Engineer: The binder covers a surface of a bacterial OmpA family protein made of a sheet face, neighbouring loops and one side of a helix.

The target sequence is: MELGLAGAKLTSSEIYTQLKASGHVSIYGIYFDFDKADIKPESEPTLREIAKFLKENPHIKLYVVGHTDNVGKLEYNMELSRRRAEAVVRELTEKYGISKDRLRAFGVGPLAPVSSNSTEEGRAKNRRVELVEQ

The starting minibinder is: DFEKMAKKLMKMVEKLEKRMKKNGGSEKYSEKAFIIRFLKRQLRALKKNPDEGYIKTLEDIEEYLKDLEQ

Folding the sequences together gives this model.
Amino acid sequence: MELGLAGAKLTSSEIYTQLKASGHVSIYGIYFDFDKADIKPESEPTLREIAKFLKENPHIKLYVVGHTDNVGKLEYNMELSRRRAEAVVRELTEKYGISKDRLRAFGVGPLAPVSSNSTEEGRAKNRRVELVEQ
Amino acid sequence: DFEKMAKKLMKMVEKLEKRMKKNGGSEKYSEKAFIIRFLKRQLRALKKNPDEGYIKTLEDIEEYLKDLEQ
């Protein structure tokens, strides 16, 4: 089953706009397999846009924050979300040449949902990587 | 029950935040300090707009904070 929901993809311009408006932006185009922190190749267009944003705005530093839904144990999801955020930082620094001092990874697991975890639609919104301006 | 729990958790967060400020140095910038400040903002939002669909979020926050107090 193809999950090609590409309608509201974020571009570097949209990342800039949301960061300036609120200081953070939720990213839904970075994909992981269940229980894994390895970034899937389908994430490349989104990572390119993040890297483009960072190159165009060399003064900006970001926190990269991993989020899960509430399925599974809390400690596991805290660790999984941290590892996922670290993988994003590693990809941006190693493949896209972003300086390490501009990015810090954190995982908050299920502790900061943007929607209720009682529906699959809400859980999907909670499974995200968030960029937060430092 | 929701409002009581959110109030209790906010007190726990504020106590931990004060402890981290007293310790100074690296705990201000630690992963724990980041999460605590993030949780404070989350709890403020939930106190302003109580929503029973977030009861499990409050329970998860409580579990995290209790582990952190140890």

Analyst: Every structure and binding effect here comes from computation, not experiment. Each mutant is compared with the baseline, the best design so far, and only improvements carry forward.

Engineer: Binder Ser30, in helix 2, has no steady target contact. Is S30I a gain, a loss or neutral for binding?

Analyst: A predicted gain. Ile30 rests against target Arg104, probably covering the nonpolar stem of that side chain as serine cannot. S30I joins the baseline.

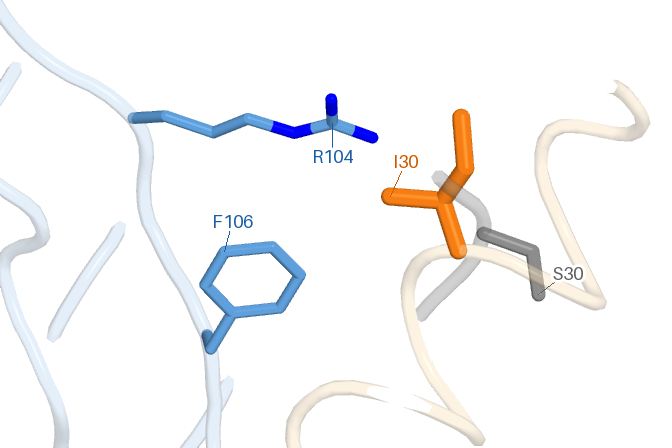
S30I beside target Arg104 and Phe106, with the old side chain gray, the new one orange and the target blue. These views use one predicted model apiece and draw its polar contacts as dashes; a bond that most other predictions lack is treated as absent in the text.

Engineer: Take F38Y, L39M and R41I. Binder Phe38 contacts target Val65, His67, Val108, Ala112 and Glu130, Leu39 meets target Leu111, and Arg41 hydrogen-bonds to target His24. Is this mutant worse than the baseline?

Analyst: No, they're predicted to be comparable. Tyr38 and Met39 keep the packing, and Tyr38 adds a hydrogen bond to target Glu130, while Ile41 loses target His24. These effects may cancel.

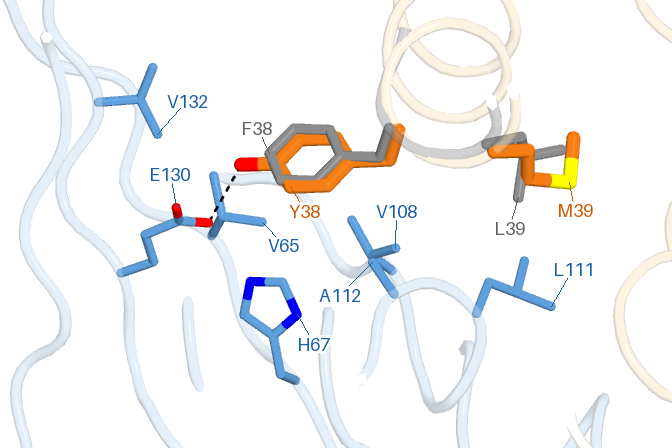
F38Y and L39M with target Val65, His67, Leu111 and Glu130.

Engineer: Do E31Q, F34Y and D60Y help or hinder? Binder Glu31 touches target Phe106, Phe34 covers target Tyr63, Val65 and Phe106, and Asp60, in helix 3, only grazes the target.

Analyst: They're a large predicted hindrance. Positions 31 and 34 keep their partners, and Tyr60 adds packing and hydrogen bonds to the backbone of target Asn70 and Gly72. Binder Phe38 loses target Ala112, but the contacts don't explain so large a drop.

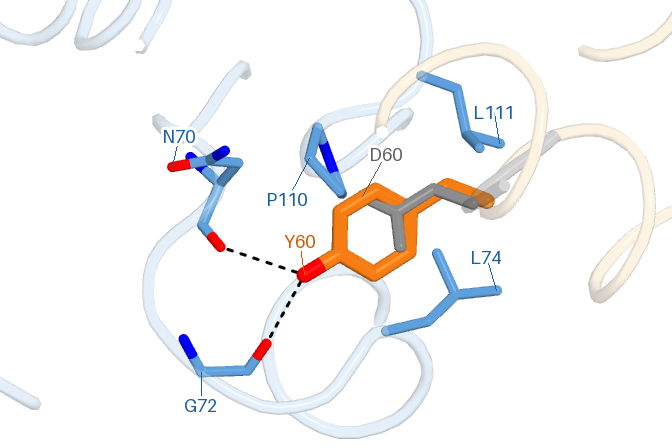
D60Y with target Asn70, Gly72, Leu74 and Pro110.

Engineer: What happens with I30P, Q42K and E63S? Binder Ile30 meets target Arg104, and Glu63 target Leu74. Gln42 lies against target Ala112 and Pro113, hydrogen-bonding to the latter's backbone.

Analyst: Binding is expected to deteriorate. Lys42 preserves the glutamine's contacts, but Pro30 and Ser63 scarcely reach the target. Lost packing may contribute, and proline may also disturb helix 2.

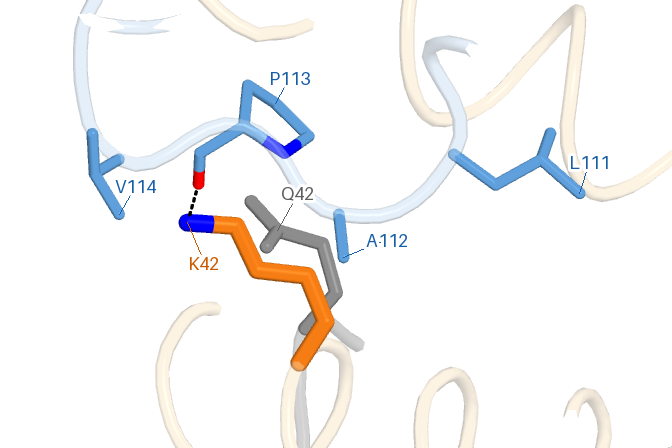
Q42K with target Ala112 and Pro113.

Engineer: Consider E27Y, E31Q, Y54H and K56H. Binder Glu27 brushes target Arg104, Glu31 meets target Phe106, and Lys56 target Asn70. Tyr54, in a binder loop, lies along target Pro113, Ser115 and Ser116, hydrogen-bonding to both serine backbones. Tighter, looser or the same?

Analyst: Far looser, by prediction. The mutant has no reliable modelled placement on the target, so contacts can't assign the blame.

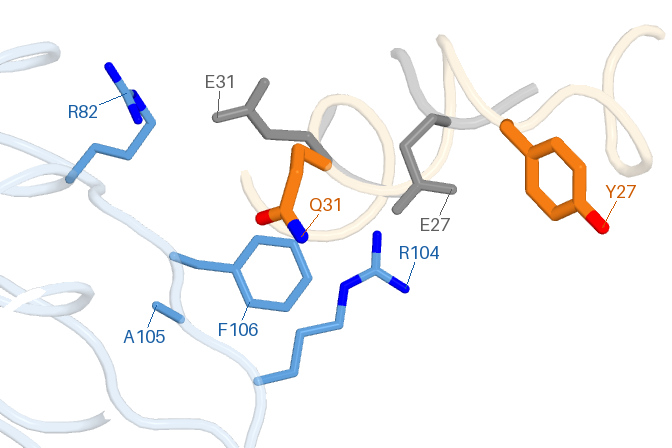
E31Q and E27Y, overlaid on the baseline's pose, near target Arg104 and Phe106.

Engineer: Binder Gln42 and Tyr54 hold the target loop around Pro113, while binder Tyr64 covers target Met78 and Leu111. Briefly: Q42D, Y54F and Y64H, and binding?

Analyst: They greatly impair predicted binding. Asp42 loses target Pro113, Phe54 keeps its packing without the hydrogen bonds, and His64 retains both partners. A weaker hold on that loop is plausible, though no change is isolated.

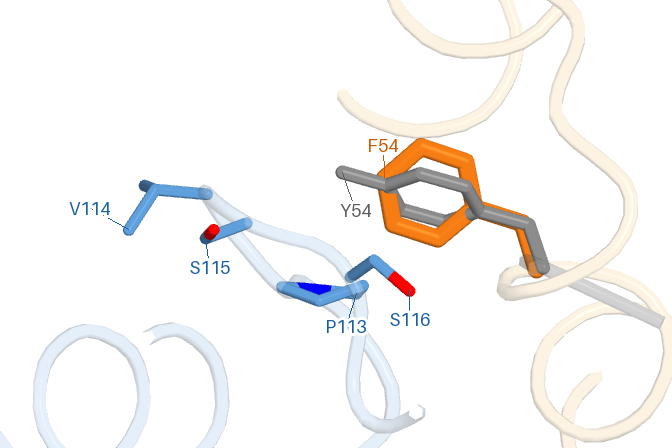
Y54F with target Pro113, Ser115 and Ser116.

Engineer: Binder Glu31 leans on target Phe106. Label E31D as gain, loss or neutral.

Analyst: A computed loss. Asp31 keeps that contact and even forms a salt bridge with target Arg104. Elsewhere, binder Ile35 gains target Val108 and Phe38 loses target Ala112. The contacts give no clear cause, but aspartate's poorer fit in helices may matter.

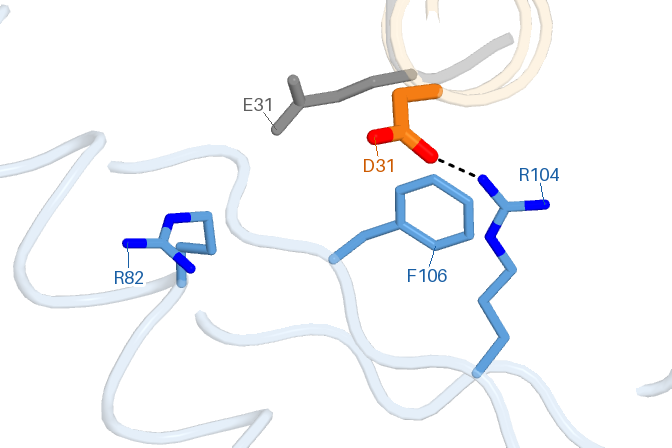
E31D with target Arg82, Arg104 and Phe106.

Engineer: Binder Ile30 sits against target Arg104. Is I30L worse than the baseline?

Analyst: No, their modelled binding is comparable. Leu30 reaches the same arginine, suggesting that either aliphatic shape serves. Ile30 stays.

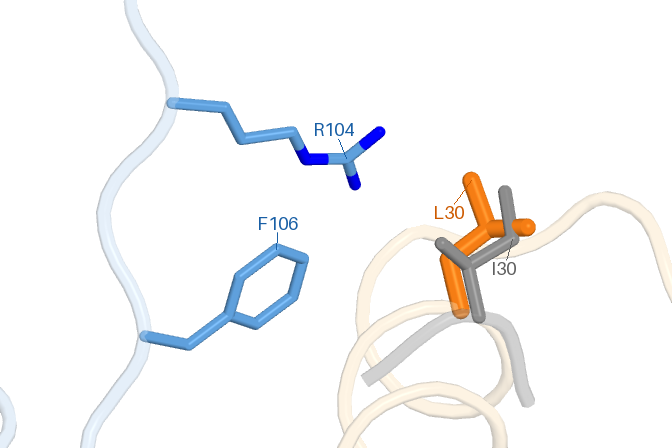
I30L with target Arg104 and Phe106.

Engineer: Your verdict on F34L, Q42F, G53N and Y54F: help, hindrance or neither? Binder Phe34 covers target Tyr63, Val65 and Phe106. Gln42, Tyr54 and the Gly53 backbone hydrogen-bond to the target loop spanning Pro113 to Ser116.

Analyst: Neither, in the prediction. Leu34 loses target Val65 and those hydrogen bonds disappear, but both new phenylalanines lie against the loop, and binder Ile61 gains target Leu111. Nonpolar contact may compensate for the missing bonds.

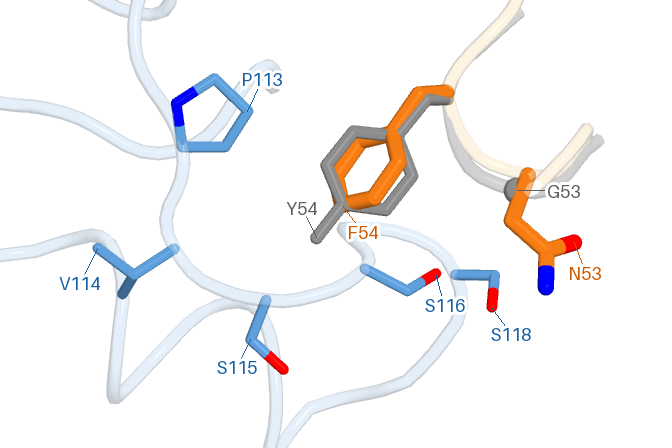
Y54F and G53N with target Pro113, Ser115, Ser116 and Ser118.

Engineer: What happens when the binder carries I35V, Q42E and Y64F? Its Ile35 only skims the target, Gln42 bonds to target Pro113, and Tyr64 covers target Met78 and Leu111.

Analyst: Predicted binding deteriorates. Val35 and Phe64 keep similar contacts, while Glu42 retains only target Ala112. Like aspartate, glutamate lacks the amide that can donate a hydrogen bond to a backbone carbonyl, which may contribute.

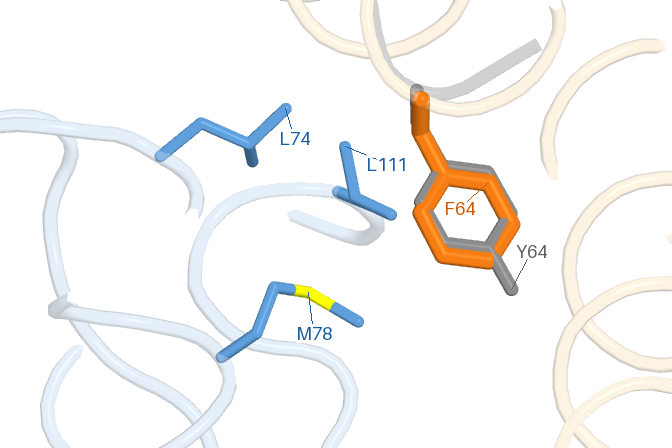
Y64F with target Leu74, Met78 and Leu111.

Engineer: Binder Phe34 sits on target Tyr63, Val65 and Phe106. With F34Y alone, is binding tighter, looser or the same?

Analyst: Looser, as modelled. Tyr34 loses target Val65, but so does leucine in a mutant that holds level. The likelier problem is a polar hydroxyl on a largely nonpolar patch.

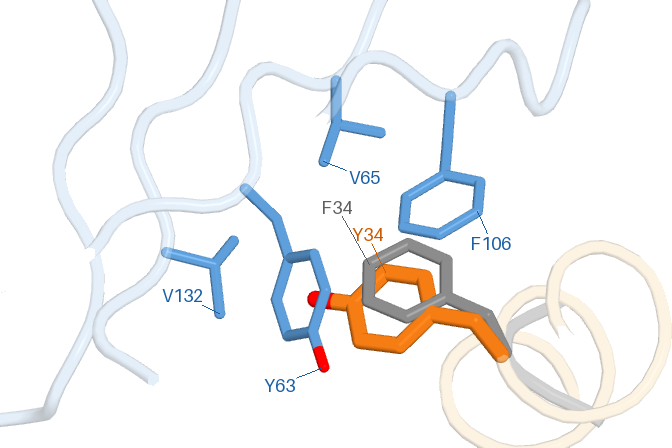
F34Y with target Tyr63, Val65 and Phe106.

Engineer: Binder Phe34 covers that same patch, Gln42 bonds to target Pro113, and the Gly53 backbone to target Ser116. In brief, what do F34V, Q42T and G53S do?

Analyst: They improve predicted binding. Val34 keeps target Tyr63 and Phe106, Thr42 hydrogen-bonds to the backbone of target Leu111, and Ser53 bonds to target Ser116. Small hydroxyl side chains may suit this loop, though the credit can't be divided. All three enter the baseline.

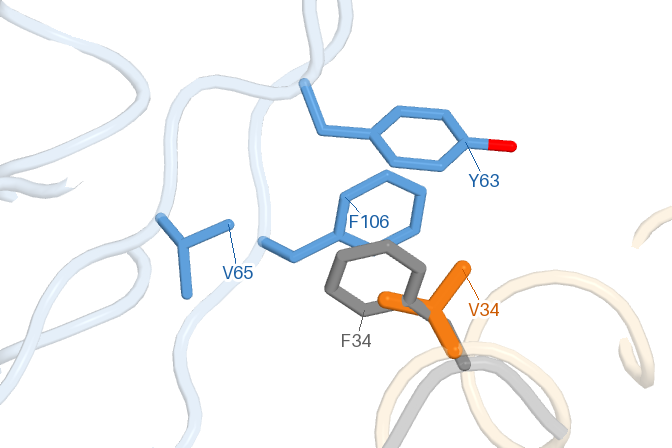
F34V with target Tyr63, Val65 and Phe106.

Engineer: Binder Ala45, in helix 2, makes no lasting target contact. Is A45R a gain, a loss or neutral?

Analyst: Neutral, by prediction. Arg45 hydrogen-bonds to the backbone of target Pro113, but immobilizing a long, flexible side chain may offset the benefit.

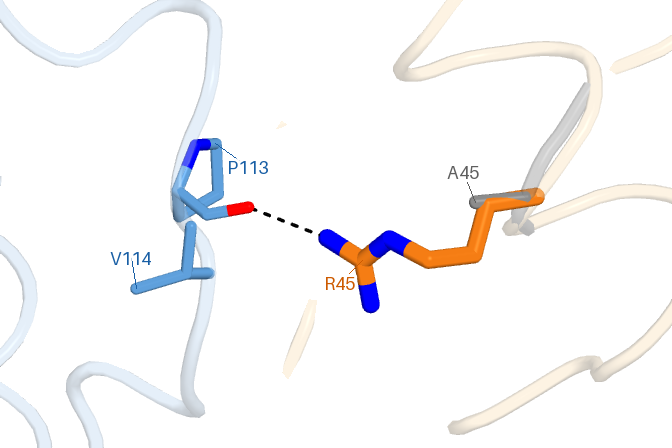
A45R with target Pro113 and Val114.

Engineer: Binder Arg41 forms a salt bridge with target Glu130, near the like-charged target Arg128. Thr42 bonds to target Leu111, which binder Ile61 grazes. Is a mutant with R41T, T42Y and I61V worse than the baseline?

Analyst: Yes, it's predicted to be far worse. Tyr42 meets target Ala112 and Val61 target Leu111, but the salt bridge and backbone bond vanish, and binder Phe38 shifts its contacts. Losing both polar links while adding bulk may unsettle helix 2.

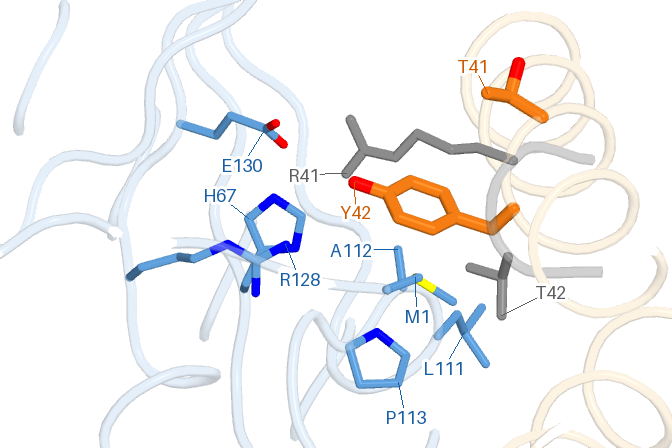
T42Y and R41T with target Leu111, Ala112, Arg128 and Glu130.

Engineer: Are E3M, A6V, V13A and L39A a help, a hindrance or neither? The first three sit in binder helix 1, without steady target contact, and Leu39 presses on target Leu111.

Analyst: A predicted help, and all four carry forward. The helix 1 positions remain off the target, and Ala39 hardly reaches it. However, binder Ile35, Phe38 and Asp60 gain target Met78, Val132 and Pro110, respectively. The helices may settle differently, with no single change identifiable as the cause.

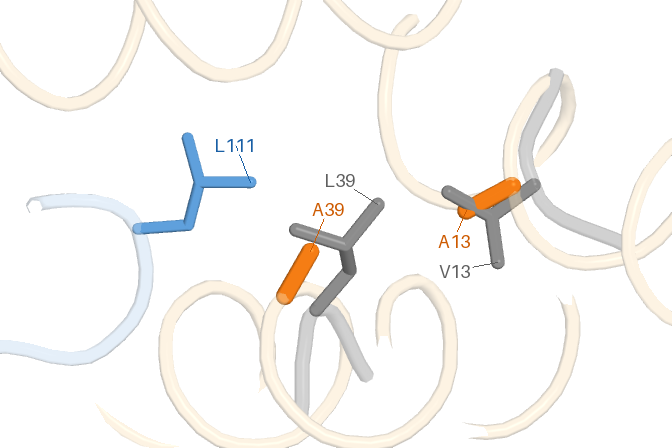
L39A and V13A with target Leu111.

Engineer: What happens with E27D, V34I, R37Y and Y54I? Binder Glu27 pairs with target Arg104, Val34 meets target Tyr63 and Phe106, Arg37 brushes the sheet, and Tyr54 holds target Pro113, Ser115 and Ser116.

Analyst: Binding is expected to deteriorate sharply. Asp27 and Ile34 preserve their contacts, but Tyr37 and Ile54 make no steady ones, and binder Ser53 loses its bond to target Ser116. Removing the ring at 54 probably releases the loop, since phenylalanine there keeps the packing.

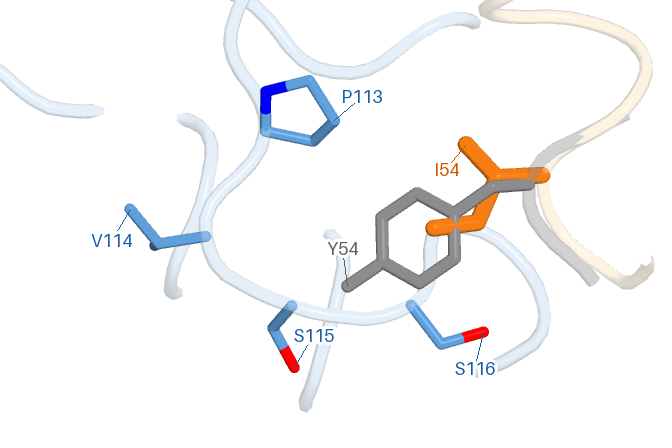
Y54I with target Pro113, Ser115 and Ser116.

Engineer: Binder Glu14 is off the interface, Arg37 skims target Tyr63 and Val132, and Lys56 bonds to the backbone of target Asn70. With E14D, R37A and K56G, is binding tighter, looser or the same?

Analyst: About the same, as computed. None of the new residues holds the target, and binder Tyr54 loses its bond to target Ser115. Those contacts seem to contribute little.

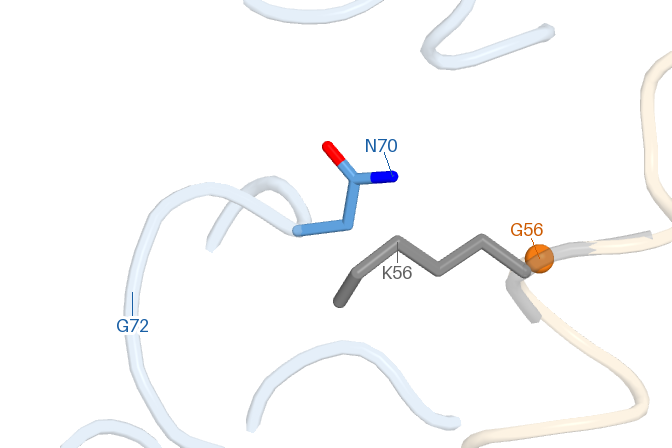
K56G with target Asn70 and Gly72.

Engineer: Which design comes out best overall?

Analyst: The one carrying E3M, A6V, V13A, S30I, F34V, L39A, Q42T and G53S. It is predicted to bind far better than the start, with a confidently modelled interface.

Its sequence is: DFMKMVKKLMKMAEKLEKRMKKNGGSEKYIEKAVIIRFAKRTLRALKKNPDESYIKTLEDIEEYLKDLEQ

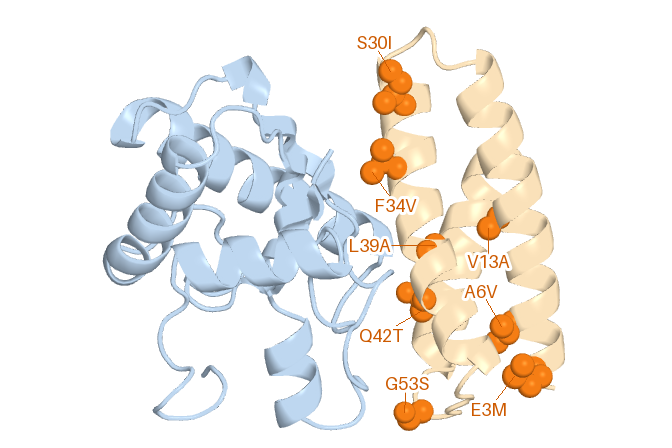
The final complex, with the target pale blue, the binder pale orange and side chains that differ from the start as orange spheres.

Engineer: What does this target want from a binder?

Analyst: The predictions favor nonpolar side chains from helix 2 against the sheet: valine suffices at binder 34 beside target Tyr63 and Phe106, and Phe38 spans target Val65, Val108, Ala112 and Val132. Isoleucine or leucine suits binder 30, although its contact isn't steady in the final complex. Binder Glu27 and Arg41 supply opposite charges to target Arg104 and Glu130, while binder Ile35, Ile61 and Tyr64 cover target Met78 and Leu111.

Along the target loop from Leu111 to Ser116, they favor small hydroxyl side chains at binder 42 and 53 and an aromatic ring like Tyr54, though that evidence comes from combined changes. They disfavor tyrosine at binder 34 and aspartate at 31 and, less certainly, proline at 30, acids at 42 and isoleucine at 54. An extra hydrogen bond or salt bridge doesn't by itself ensure better predicted binding.